The target was the FAD assembly factor SdhE from Xanthomonas campestris pv. campestris.

Target sequence: MEKEMDEDTLLKKLRWRCRRGMRELDQLFGRYLDRRWAQAPAAERAVFLQLLDCEDDKLWRWFMGYEACPDADNAALIADIRAMPA

Starting antibody Fv, with VH and VL each numbered sequentially: VH: EVQLVQSGAEVKKPGESLKISCKGSGYSFTSYYIGWVRQMPGKGLEWMGMIYIGDSSAYYSEKFKVQVTISADKSISTAYLQWSSLKASDTAMYYCARGPRYRPDVLDYWGQGTLVTVSS VL: DIVMTQTPLSLSVTPGQPASISCRSSQSLILFGLFVFLHWYLQKPGQSPQLLIYEVSNRDSGVPDRFSGSGSGTDFTLKISRVEAEDVGVYYCMQASHNPRTFGQGTKVEIK

Modelled complex:
Amino acid sequence: MEKEMDEDTLLKKLRWRCRRGMRELDQLFGRYLDRRWAQAPAAERAVFLQLLDCEDDKLWRWFMGYEACPDADNAALIADIRAMPA
Amino acid sequence: EVQLVQSGAEVKKPGESLKISCKGSGYSFTSYYIGWVRQMPGKGLEWMGMIYIGDSSAYYSEKFKVQVTISADKSISTAYLQWSSLKASDTAMYYCARGPRYRPDVLDYWGQGTLVTVSS
Amino acid sequence: DIVMTQTPLSLSVTPGQPASISCRSSQSLILFGLFVFLHWYLQKPGQSPQLLIYEVSNRDSGVPDRFSGSGSGTDFTLKISRVEAEDVGVYYCMQASHNPRTFGQGTKVEIK
């Protein structure tokens, strides 16, 4: 069974989920959506959605290295997002 | 009025333990970090580490990670810096300072400092 | 560790004249391609340090507008447009873009 949603509608929903009220996370996740999401394989997209479900406090500590991220897939994607060019 | 009040000066011998304190008032203590900064006599500032009071998670400079313990008791709005075995090279002024939740290194209020002297 | 090199290490200024302090990092402080966590502190004689400038150019509350910060990447500057007697002390830059956080060695500002 095929469920169709146009990519523009999906991106608007994802953009809404990326607006977290913390400027830094909004910028990091928005940059991922703008540059990487379209090219990302399905497995990577699934990890990104999992990150969006995490609490802002945990996400920021992981991005900054204040705390080690316990999930290896989350840690790898965080490292990729950290490494994205300006 | 935001205040950080540190415990008084200490004179110790090598090998002794020590725990110094930093008590916060005038703000929501559990919503901020407390960072610790060392200043050796006649020298500059060194970042030692910090603790997020909300969950007591401590983060250390690698240089200090084995040498000190950073902790807090949020029931009395107090953070601590602790040595299990002091060395003469630990002689310094130690400052606590408050950092915002998402910018913990923007140290906007500082304690008055605690002078620790370790001598034979 | 990121080395923060301040120049000059000592500065003697006639009251009312400008002063400029350079802070150079051994690596770019651009974190994640987006943020630069470079801060300035002043330690007046016999006092605790106090925050002056955060994130390169933002003055802390109550800091006079004669203080300004600028810079990018590896090169940062603190400027005092007109030095006053109360500005005497040691100025430190601090980077928080990389672990461990590191301070510059300090610039002592005196009135002559």

All structures and effects on binding described here came from computation, not experiment.

## Trial 1: VH R103K

The first mutation replaced arginine with lysine in CDR-H3. The starting design could not be placed reliably on the target, so the arginine's contacts were unknown. The variant scored above the start and became the running best.

VH K103 formed a salt bridge with target E24, although it also lay near the like charge of target R23. Lysine's compact amino group may have suited this mixed patch better than arginine's broad guanidinium group.

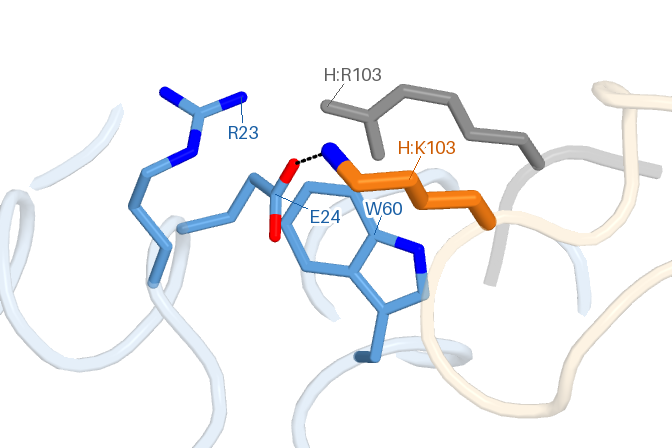
VH R103K is shown with target R23, E24 and W60, with the old side chain in gray, the new one in orange and target residues in blue. These views use one predicted model apiece and draw its polar contacts as dashes; the text goes by what most predictions agree on, which may be fewer bonds.

## Trial 2: VH D55Y/S57R and VL F35H

In CDR-H2, VH D55 had formed a salt bridge with target R61 while sitting near the acidic target E67, and VH S57 had no consistent partner. In CDR-L1, VL F35 had rested against target E24, Q27 and L28. The three mutations were predicted to weaken binding greatly and were discarded.

The variant had no dependable binding orientation. Removing an acid and adding an arginine near target R61 could have turned attraction into repulsion, but the effects of the individual mutations could not be separated.

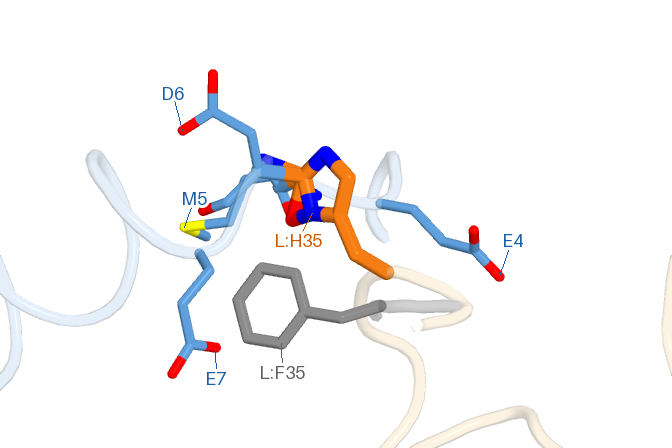
VL F35H is shown with target E4, M5, D6 and E7, with the old binder superimposed on the new pose.

## Trial 3: VH Y102D and VL N99P

VH Y102 in CDR-H3 had packed against target M22 and D56, while VL N99 in CDR-L3 had only grazed target M64. The pair scored about level with the running best and was not kept.

VH D102 still touched target M22 but brought its negative charge near target E24, and VL P99 made no lasting contact. Elsewhere, VH Y52 settled against target R61 and VL F37 against target E24. These gains and losses may have cancelled.

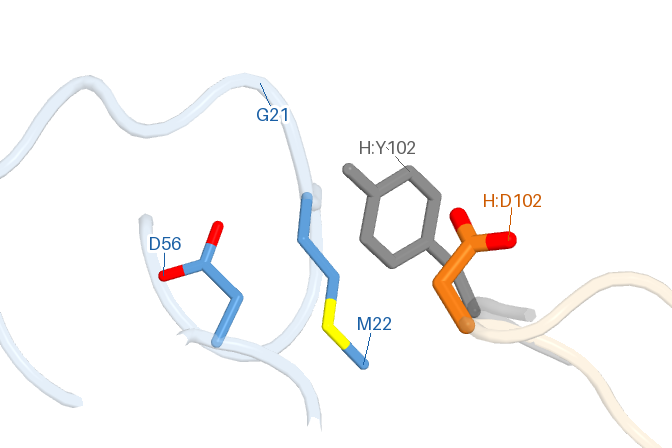
VH Y102D is shown with target G21, M22 and D56.

## Trial 4: VH Y52Q/Y102L and VL F35N

VH Y52 in CDR-H2 had brushed target D57 and R61, VH Y102 had contacted target M22 and D56, and VL F35 had covered target E24, Q27 and L28. Replacing all three gave a variant that scored far below the running best, and it was dropped.

No well-defined complex emerged. Losing three aromatic rings at once probably removed too much packing surface, though no single mutation could be blamed.

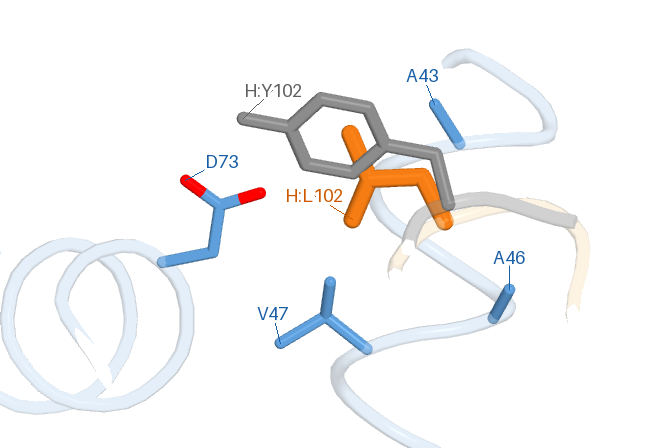
VH Y102L is shown with target A43, A46, V47 and D73, with the old binder superimposed on the new pose.

## Trial 5: VL R101M

VL R101 in CDR-L3 had both packed against target Y66 and hydrogen-bonded to it. Methionine at this position was predicted to strengthen binding greatly, and it joined VH R103K in the running best.

VL M101 kept the packing without the hydrogen bond. VH Y33 gained a hydrogen bond to target R61, and VH Y59 gained packing and a hydrogen bond with target E67. Burying a charge is costly, so a neutral, flexible side chain was probably a better neighbor for the tyrosine ring and may have let VH seat more closely.

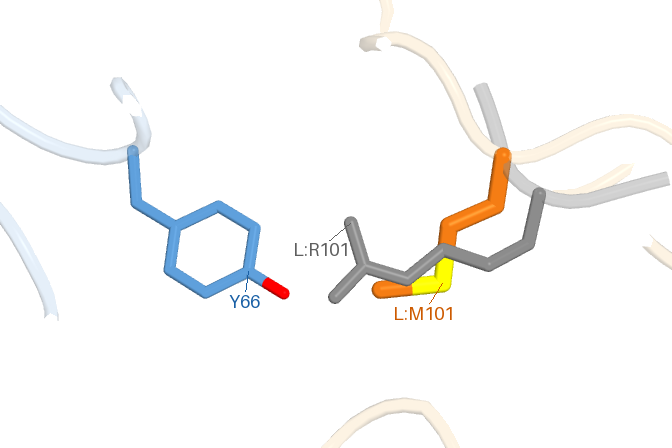
VL R101M is shown with target Y66.

## Trial 6: VH Y102D and VL N99P

The pair from trial 3 was applied to the new running best. Here VH Y102 had packed against target M22, D56 and D57, with a hydrogen bond to D57 and a backbone hydrogen bond to target W60. VL N99 had hydrogen-bonded to the backbone of target M64 and G65 and touched target Y66. This time the pair was predicted to be helpful and was carried forward.

VL P99 lay against target M64, G65 and Y66, while VH D102 only skimmed target M22. VH Y52 gained contact with target D57 and VH S57 with target R61, but VH Y59 lost target E67 and VH K103 lost its salt bridge. The compact, rigid proline plausibly fitted this turn of the target, although neither mutation was tested alone. The contrast with trial 3 showed that the predicted value of mutations can depend on those already present.

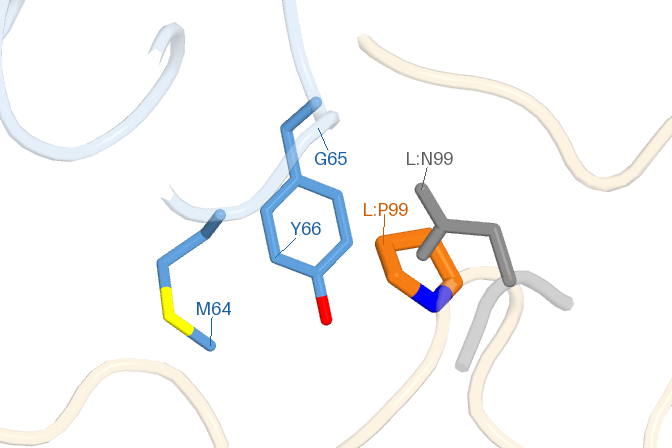
VL N99P is shown with target M64, G65 and Y66.

## Trial 7: VL P99W

Tryptophan replaced the proline that had contacted target M64, G65 and Y66. The variant scored far below the running best, so proline stayed.

The binder no longer had a reliable placement from which to read contacts. The large indole ring probably did not fit, and the loop may also have lost the shape imposed by proline.

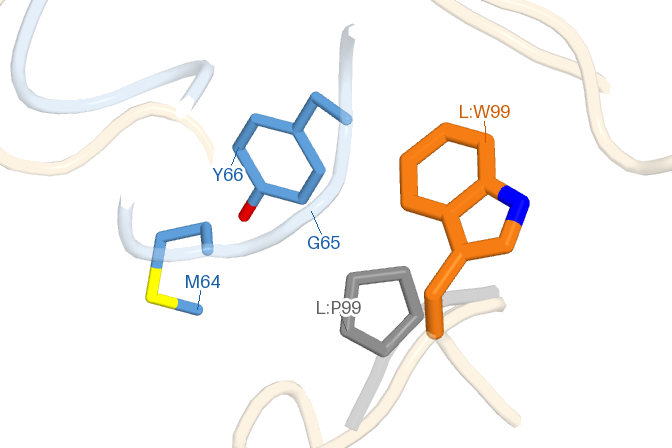
VL P99W is shown with target M64, G65 and Y66.

## Trial 8: VL P99F

The same proline, lying against target M64, G65 and Y66, was changed to phenylalanine. This mutation was predicted to be very harmful and was rejected.

VL F99 reached target G65 and Y66 but not M64. VH Y52 lost target D57 and VH S57 lost target R61, while VH Y59 formed hydrogen bonds to target R61 and E67. Together with trial 7, this suggested that a bulky ring at VL position 99 disturbed the seating of the whole Fv.

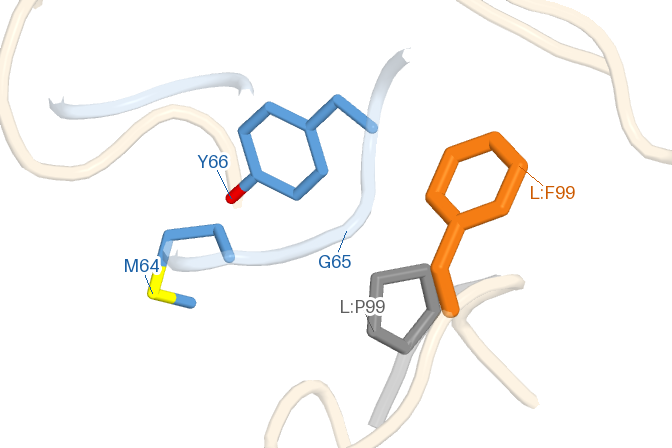
VL P99F is shown with target M64, G65 and Y66.

## Trial 9: VL F35D/F37Y

In CDR-L1, VL F35 had packed against target R23, E24 and Q27, and VL F37 against target E24 and M64. The double mutation was predicted to be harmless but of no benefit, and the running best stood.

VL D35 had no regular partner, whereas VL Y37 kept its packing and added a hydrogen bond to target E24. VL L34 and V36 moved against target R23, while some packing on target M64 and Y66 was lost. The new contacts may have compensated for the missing phenylalanine ring.

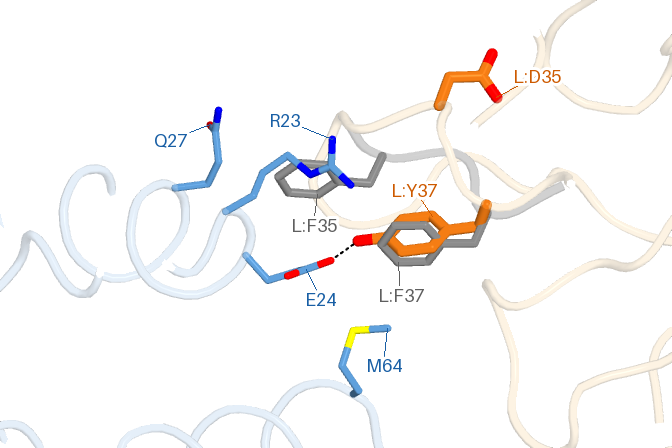
VL F35D/F37Y is shown with target R23, E24, Q27 and M64.

## Trial 10: VH D105T and VL L31K/L34I

VH D105 in CDR-H3 had made only glancing contact with target W60. In CDR-L1, VL L31 had touched target M64, and VL L34 target Q27. Together the mutations were predicted to strengthen binding, and all three entered the running best.

VH T105 packed against target W60, and VL I34 stayed on target Q27. VL K31 kept contact with target M64 and hydrogen-bonded to its backbone, despite the nearby positive charge of target R82. VL F32 lost contact with target R82, as did VL M101 with target Y66. An uncharged partner for the tryptophan and the added hydrogen bond were both plausible sources of the gain, but neither was isolated.

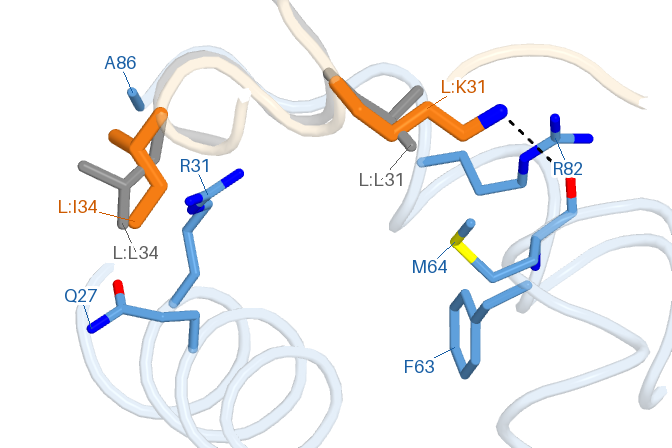
VL L31K/L34I is shown with target Q27, R31, F63, M64, R82 and A86.

## Trial 11: VH D55H

Histidine replaced the CDR-H2 aspartate that had formed a salt bridge with target R61. The variant scored below the running best and was set aside.

VH H55 instead packed against target E55 and hydrogen-bonded to it. VH Y33 switched its hydrogen bond from target R61 to D57, and VH S57 lost its packing on target R61 and its hydrogen bond to target E67. The aspartate's charge had probably anchored this polar network.

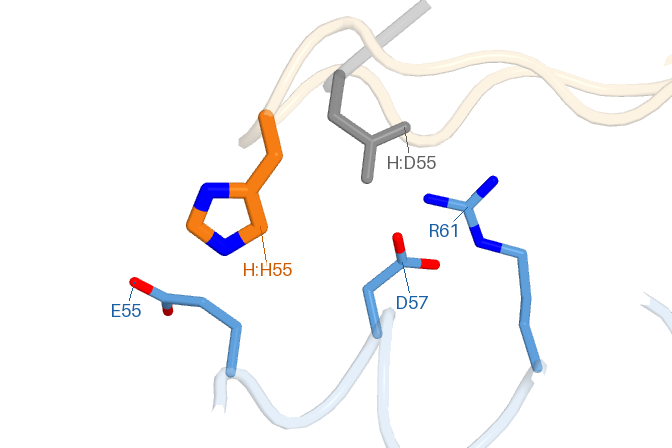
VH D55H is shown with target E55, D57 and R61.

## Trial 12: VL I34E

VL I34 had rested on target Q27. With glutamate in its place, predicted binding was essentially unchanged, and isoleucine was retained.

VL E34 kept that contact and added a salt bridge to target R31. However, VL E55 now lay near the like charge of target E24, and VH S57 no longer packed against target R61. These changes, or the cost of stripping water from the charges, may have offset the new salt bridge.

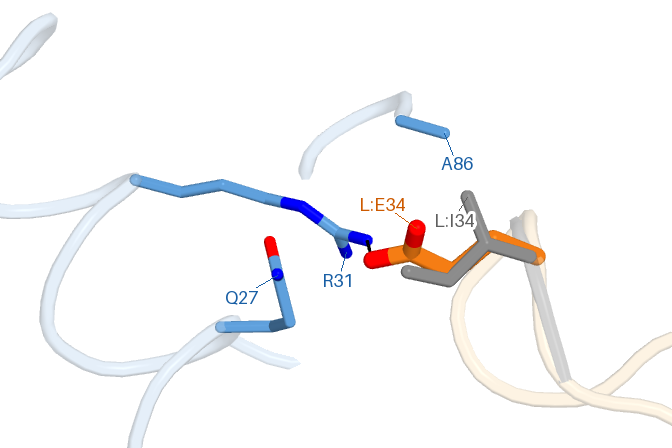
VL I34E is shown with target Q27, R31 and A86.

## Trial 13: VL F32R

VL F32 in CDR-L1 had sat among target E24, L28, F63 and M64 and made a backbone hydrogen bond to target R31. Arginine here was predicted to weaken binding severely and was not adopted.

VL R32 kept the backbone bond but lay against target A83, M84 and P85, hydrogen-bonding to the A83 backbone. VL K31 also lost its packing on target M64. The charged side chain was probably unsuited to the largely hydrophobic patch, and contacts near the target's C-terminus did not make up for leaving it.

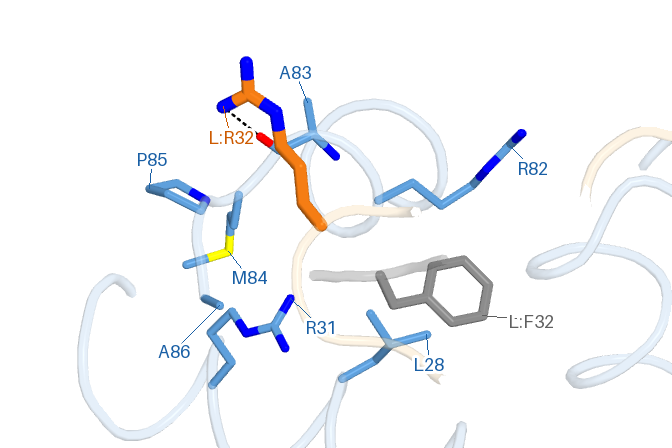
VL F32R is shown with target L28, R31, R82, A83, M84, P85 and A86.

## Trial 14: VH Y52N and VL F32I

VH Y52 had packed against target D57, and VL F32 against target E24, L28, F63 and M64. The double mutant scored far below the running best and was discarded.

VH N52 scarcely reached target D57 and R61. VL I32 retained target E24, L28 and the backbone bond to R31, but lost F63 and M64, and VL K31 lost its hydrogen bond to target M64. Isoleucine was probably too short to span the patch, although removing the tyrosine may also have contributed.

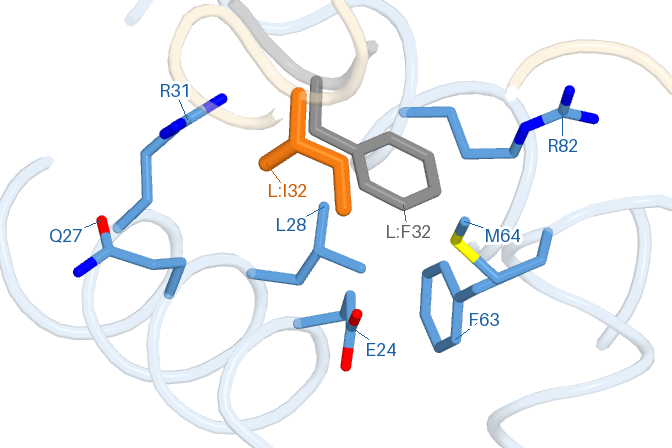
VL F32I is shown with target E24, Q27, L28, R31, F63, M64 and R82.

The best design overall came from trial 10 and scored far above the start. It carried VH Y102D/R103K/D105T and VL L31K/L34I/N99P/R101M.

Final sequence: VH: EVQLVQSGAEVKKPGESLKISCKGSGYSFTSYYIGWVRQMPGKGLEWMGMIYIGDSSAYYSEKFKVQVTISADKSISTAYLQWSSLKASDTAMYYCARGPRDKPTVLDYWGQGTLVTVSS VL: DIVMTQTPLSLSVTPGQPASISCRSSQSLIKFGIFVFLHWYLQKPGQSPQLLIYEVSNRDSGVPDRFSGSGSGTDFTLKISRVEAEDVGVYYCMQASHPPMTFGQGTKVEIK

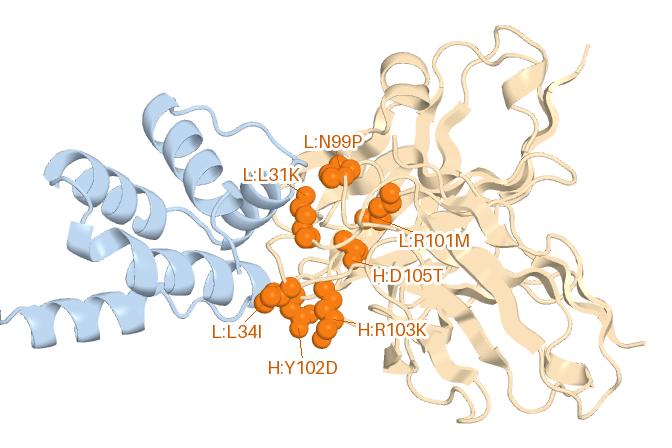
The final complex is shown with the target in pale blue, the binder in pale orange and side chains that differ from the start as orange spheres.

Against SdhE, the predictions favored well-fitted nonpolar contacts beside a polar network. In VL, they favored phenylalanine at position 32 to span target L28, F63 and M64, proline at 99 against target M64 through Y66, and methionine over arginine at 101. In VH, they favored an acid at 55 to pair with target R61, supported by hydrogen bonds from VH Y33 and S57, and lysine over arginine at 103. VH T105 on target W60 and VL K31 on the target M64 backbone were favored only as part of a group. The modelled interface also included salt bridges from VH R101 to target D57 and from VL E55 to target R23, neither of which was probed by mutation.

The predictions tolerated glutamate at VL 34, and aspartate at VL 35 when paired with tyrosine at VL 37. They disfavored bulky aromatics at VL 99, arginine and possibly shorter side chains at VL 32, loss of the acid at VH 55, and combinations that removed VH Y52 along with other interface aromatics.